# Designing a minibinder for a YbaK domain protein

The target is a YbaK/aminoacyl-tRNA synthetase-associated domain-containing protein from Alphaproteobacteria.

Target sequence: MKTYSEYLQSKKNSKDEQEFLVINQLNKLKFDFYIFEHPPLKTVEDSKNLRGEIKGGHTKNLFLRDKKKNNFLITTSEDQIIDLKKLEKKLSTGRLSFGSPERLYEFLGVKPGSVSPLALVNDQNNKVIFYIDKKLLNEKILNFHPLVNHLTISLKISDFKSYLNSINRTLNEIEFE

Starting minibinder, the first reference: MDEREREFRELWERLSPELRREARRLFVEVNRRHGLVVDEDSFERPFDYFEQMGMVEELLAVLRRLAR

All structures and binding effects here are computed, and none has been measured.

## Helix 3 and its flanking loops

Trial 1. Would Asp48→Ala + Gly54→Ser help or hurt the predicted interaction?

Result: Neither, really, so the reference stays. In helix 3, Ala48 still touches target Pro101 and removes a negative charge near target Glu102. Loop residue 54 only grazes the target as either glycine or serine.

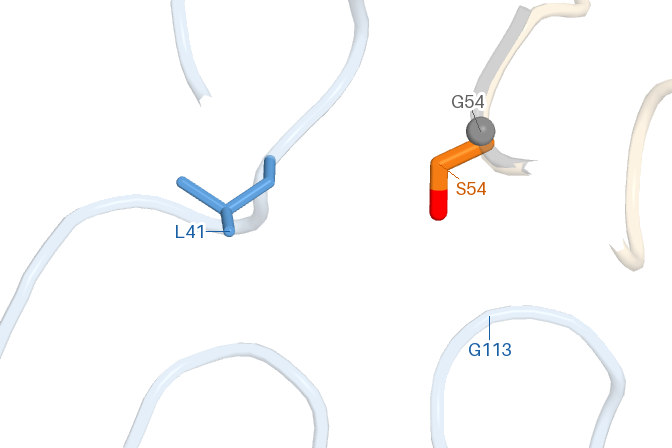
Gly54→Ser near target Leu41 and Gly113, with the old side chain gray, the new one orange and target residues blue. Each close-up shows one of several predicted models, with close polar atoms joined by dashes; the description keeps to bonds found in a majority of the models.

Trial 2. Is Val37→Phe + Asp39→Arg predicted to bind more tightly than the reference?

Result: Yes, more tightly, and both loop edits carry forward. Phe37 keeps the backbone hydrogen bonds to target Ile82 and Leu84 and adds packing against Ile81. Asp39 formed salt bridges with target Lys85 and Arg95; the longer Arg39 instead pairs with Glu88, packs on Leu84 and hydrogen-bonds to Leu96's backbone. These gains may outweigh its repulsion from target Arg95.

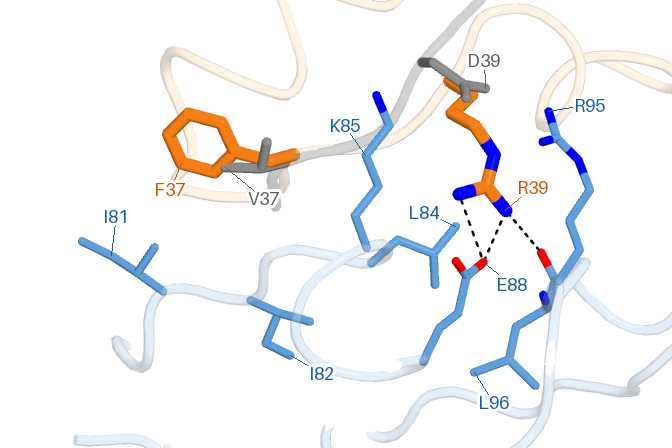
Val37→Phe + Asp39→Arg beside target Ile81, Glu88, Arg95 and Leu96.

Trial 3. Is Glu51→Val + Gly54→Ser worth pursuing for predicted binding?

Result: Yes, it is expected to bind better and becomes the reference. Val51 in helix 3 keeps the contact with target Pro112, whose nonpolar ring plausibly prefers an uncharged neighbour. Ser54 retains a backbone hydrogen bond to target Thr43 and adds contact with Leu41. Either edit could be responsible.

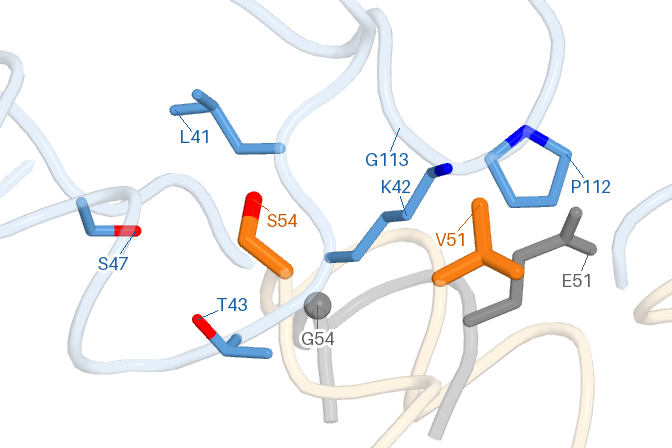
Glu51→Val + Gly54→Ser near target Leu41, Thr43 and Pro112.

Trial 4. Does Met53→Trp + Ser54→Phe gain or lose predicted affinity?

Result: It loses a great deal, and the reference stands. At the end of helix 3, residue 53 leaves target Lys60 and Leu62 for Pro112 and Gly113, while Phe54 loses the backbone bond to target Thr43. The binder shifts, suggesting too little room for these rings.

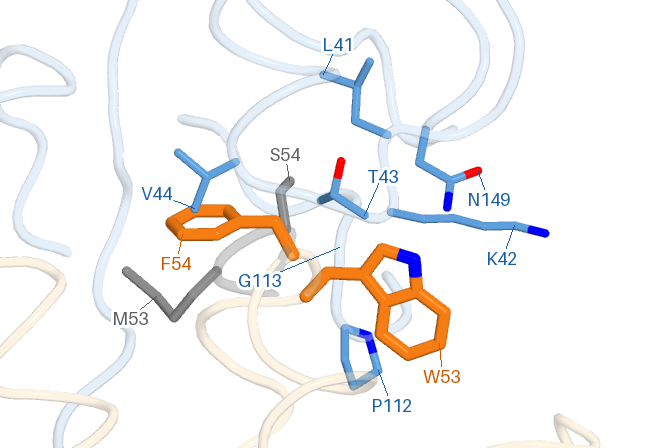
Met53→Trp + Ser54→Phe among target Thr43, Val44, Pro112 and Gly113.

Trial 5. Say we engineer Arg39→Trp + Ser54→Thr: is the prediction gain, loss or no real change?

Result: A large loss, so neither is kept. Trp39 hydrogen-bonds to target Glu88 but gives up the salt bridge and the bond to Leu96. Thr54 loses its hold on target Leu41 and its backbone bond to Thr43, perhaps because even one added methyl crowds this loop.

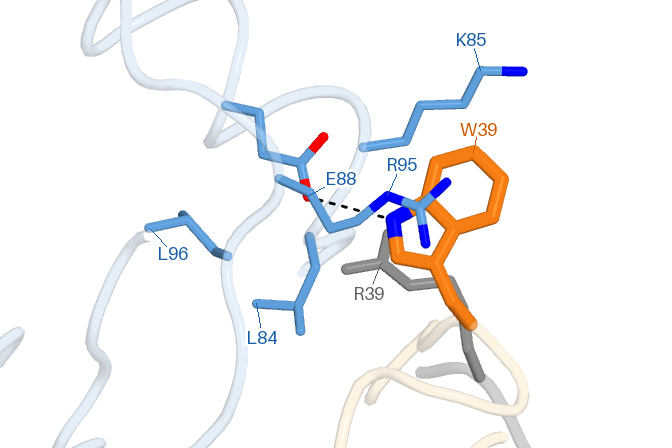
Arg39→Trp beside target Lys85, Glu88 and Arg95.

## Helices 3 and 4 and the loop at position 39

Trial 6. Would Asp48→Lys + Glu58→Asp help or hurt the modelled interaction?

Result: Hurt, badly, and both are dropped. Lys48 abandons target Pro101 and Pro112 for Phe98 as the binder moves. In helix 4, the shorter Asp58 still bonds to target Val44's backbone but no longer packs against Thr43.

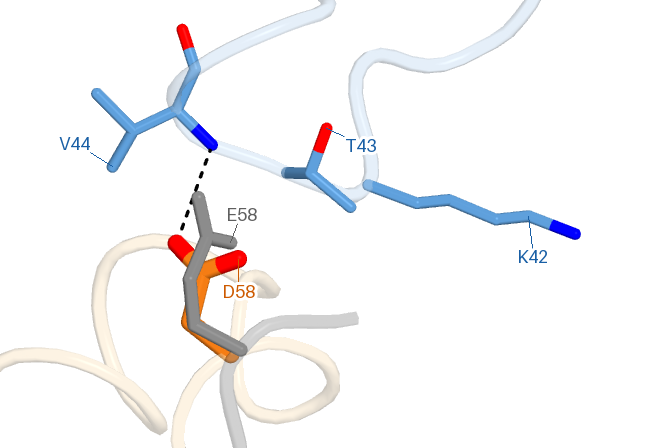
Glu58→Asp beside target Lys42, Thr43 and Val44.

Trial 7. Does Tyr49→Trp + Glu58→Lys bind more tightly than the reference in the prediction?

Result: No, far less tightly, so both are discarded. Tyr49 in helix 3 rested on target Phe98, whereas the bulkier tryptophan finds no lasting contact. Lys58, unable to accept a hydrogen bond as glutamate does, loses target Val44 and only brushes Glu45. The binder repositions.

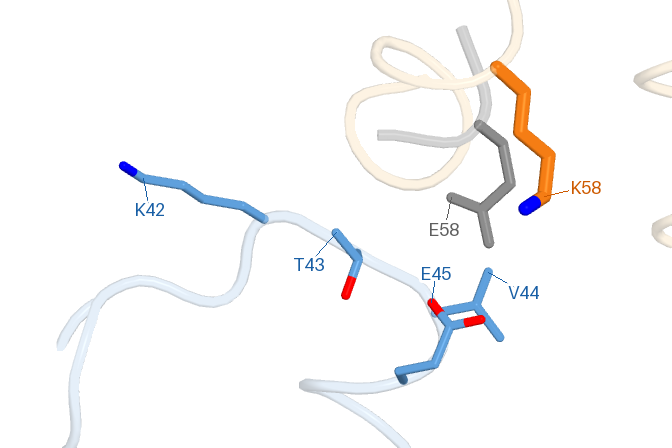
Glu58→Lys near target Thr43, Val44 and Glu45.

Trial 8. Do the predictions make Arg39→Lys + Val56→Gln worth pursuing?

Result: No, it is expected to bind worse. Lys39 keeps the positive charge but none of arginine's contacts. Gln56 in helix 4 loses valine's packing and backbone bond with target Lys42, and the binder settles differently.

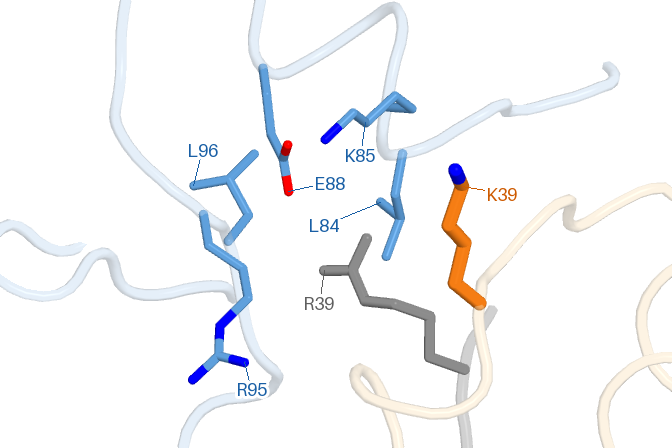
Arg39→Lys near target Glu88, Arg95 and Leu96.

Trial 9. Is Arg39→Val + Asp48→Val expected to gain or lose affinity?

Result: It loses heavily, leaving the reference in place. Short, uncharged Val39 cannot pair with target Glu88 and just grazes Arg95. Val48 keeps target Pro101 but loses Pro112, and the binding position shifts.

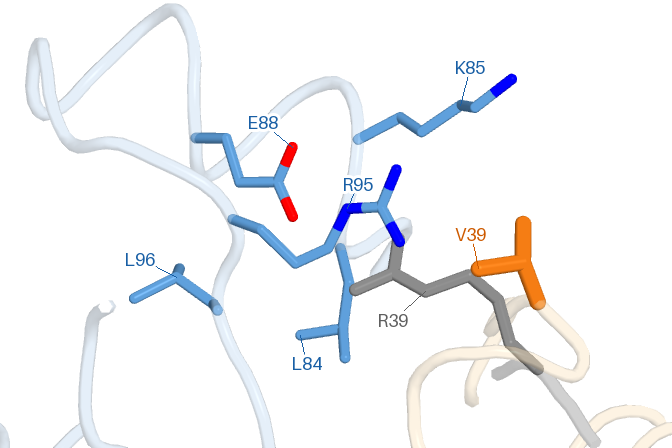
Arg39→Val near target Glu88 and Arg95.

Trial 10. Say we introduce Ser54→Phe + Glu58→Leu: gain, loss or no real change in computed binding?

Result: A large loss, and neither is kept. The variant has no reliable modelled placement, so its contacts are unknown. It may suffer because two hydrophobic residues replace polar ones that sat against target Leu41, Thr43 and Val44.

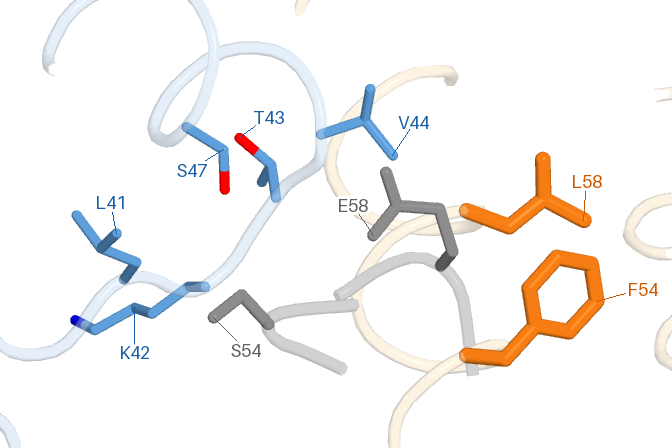
Ser54→Phe + Glu58→Leu, laid onto the reference's pose near target Leu41, Thr43 and Val44.

## Helices 1 to 4 and their connecting loops

Trial 11. Would His34→Leu + Gln52→Met help or hurt predicted binding?

Result: Neither, really, and the reference remains. In helix 2, residue 34 loses target Val44. In helix 3, Met52 trades glutamine's hydrogen bonds to the backbone of target Asn61 and Gly113 for largely nonpolar packing that includes Phe63, Pro101 and Leu104. Gains and losses may cancel.

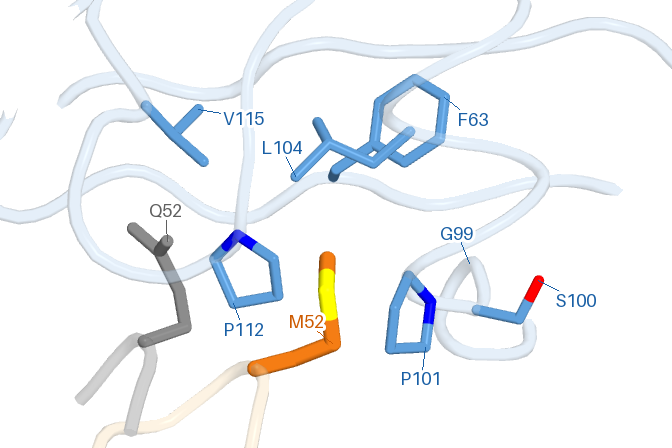
Gln52→Met among target Phe63, Pro101, Leu104 and Pro112.

Trial 12. Is Val38→Leu + Arg39→Met modelled to bind more tightly than the reference?

Result: No, much less tightly, so both are set aside. Loop residue 38 touches target Leu84 and Phe98 as before. Met39 has length but no charge and contacts only target Lys85, making the missing arginine the likelier cause.

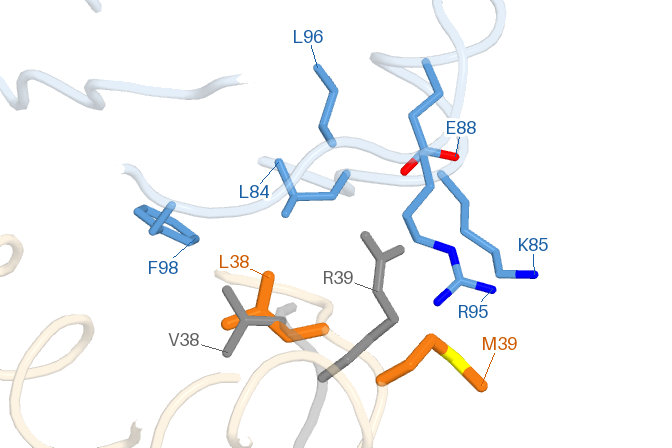
Val38→Leu + Arg39→Met near target Leu84, Lys85, Glu88 and Phe98.

Trial 13. Is Arg4→Glu + Glu57→Asp worth pursuing, going by the predictions?

Result: Yes, it is expected to bind better and becomes the reference. In helix 1, Glu4 turns a repulsion from target Lys42 into a salt bridge. Asp57 in helix 4 lets go of that lysine but keeps target Thr43. Binder Ser54 and Met55 gain hydrogen bonds to this target segment, although Glu58 loses its own. The two edits' shares cannot be separated.

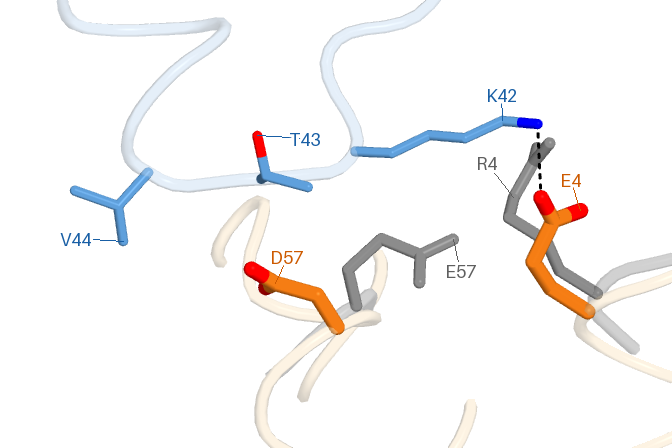
Arg4→Glu + Glu57→Asp beside target Lys42 and Thr43.

Trial 14. Does Val38→Ile + Arg39→Lys gain or lose computed affinity?

Result: It loses affinity and is not kept. Ile38 preserves valine's contacts. Lys39 remains near the positive target Arg95 without bonding to Glu88 or Leu96, suggesting that arginine's branched, hydrogen-bonding tip matters beyond its charge.

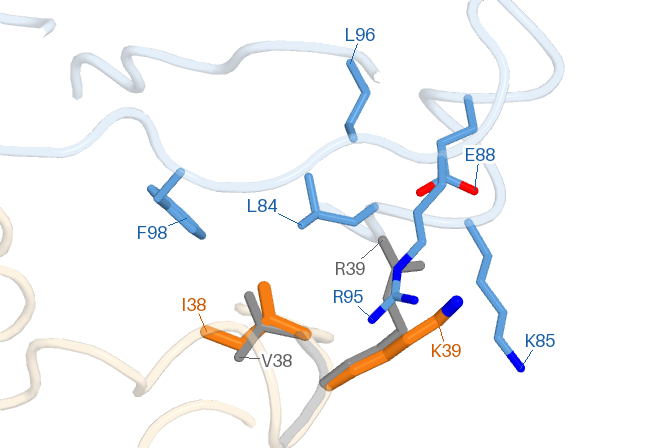
Val38→Ile + Arg39→Lys near target Leu84, Glu88, Arg95 and Phe98.

Trial 15. Say we build in Val51→Met + Ser54→Phe: is a gain, a loss or no real change expected?

Result: A large loss, so the reference holds. Met51 still meets target Pro112. Phe54 touches more of the target than serine but loses hydrogen bonds to Leu41 and Thr43, and binder Glu4 loses its salt bridge. Extra bulk seems a poor substitute for those bonds.

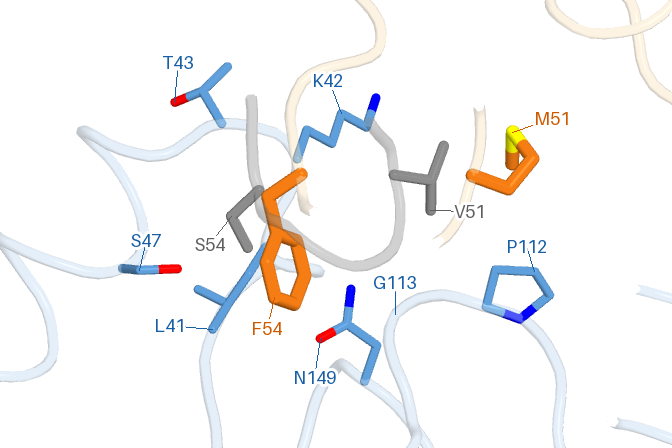
Val51→Met + Ser54→Phe near target Leu41, Thr43 and Pro112.

Trial 16. Would Glu4→Lys + Asp48→Glu help or hurt the computed interaction?

Result: Neither, really, and the reference stays. Glu48 keeps target Pro101 and Pro112. Lys4 loses the salt bridge to target Lys42, but binder Asp2 forms one instead, which may compensate.

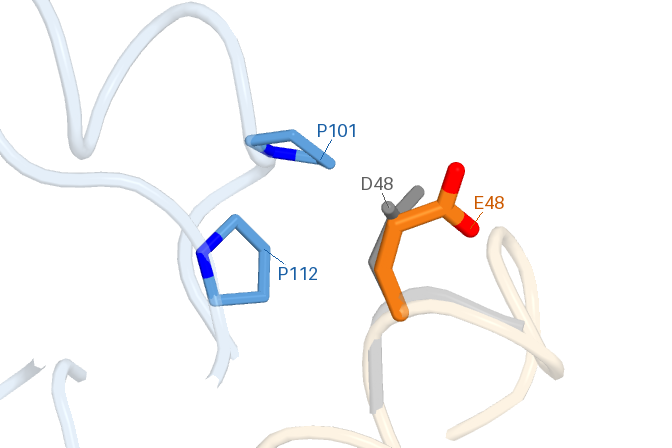
Asp48→Glu beside target Pro101 and Pro112.

## What this target wants

The best design comes from trial 13 and carries Arg4→Glu + Val37→Phe + Asp39→Arg + Glu51→Val + Gly54→Ser + Glu57→Asp. It is predicted to bind far better than the start, with a confidently modelled interface.

Final sequence: MDEEEREFRELWERLSPELRREARRLFVEVNRRHGLFVREDSFERPFDYFVQMSMVDELLAVLRRLAR

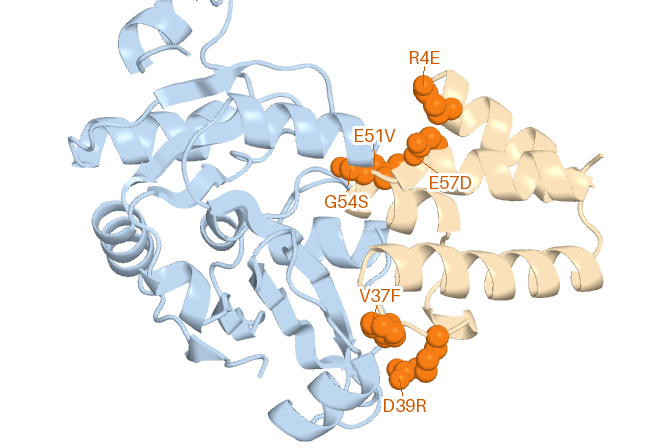
The final complex, with the target pale blue, the binder pale orange and side chains that differ from the start as orange spheres.

The predictions favor two binder segments that hydrogen-bond to the target's backbone: Gly35 and Phe37 along target Ile82 and Leu84, and Ser54 to Val56 along target Leu41 to Val44. They favor arginine at binder position 39, reaching target Glu88 and Leu96, and a small residue at 54, preferably serine.

Between these anchors, the favored binder sets Val38 and Tyr49 against target Phe98, Val51 against Pro112 and Met53 against Leu62. An acidic residue in helix 1 appears to suit target Lys42, while binder Asp41 and Arg45 pair with target Arg95 and Glu102.

Replacing Arg39, enlarging Ser54 or altering Glu58 always accompanied weaker predicted binding, as did tryptophan at 49 or 53, so these are the changes to avoid. Because edits came in pairs, each preference remains an inference.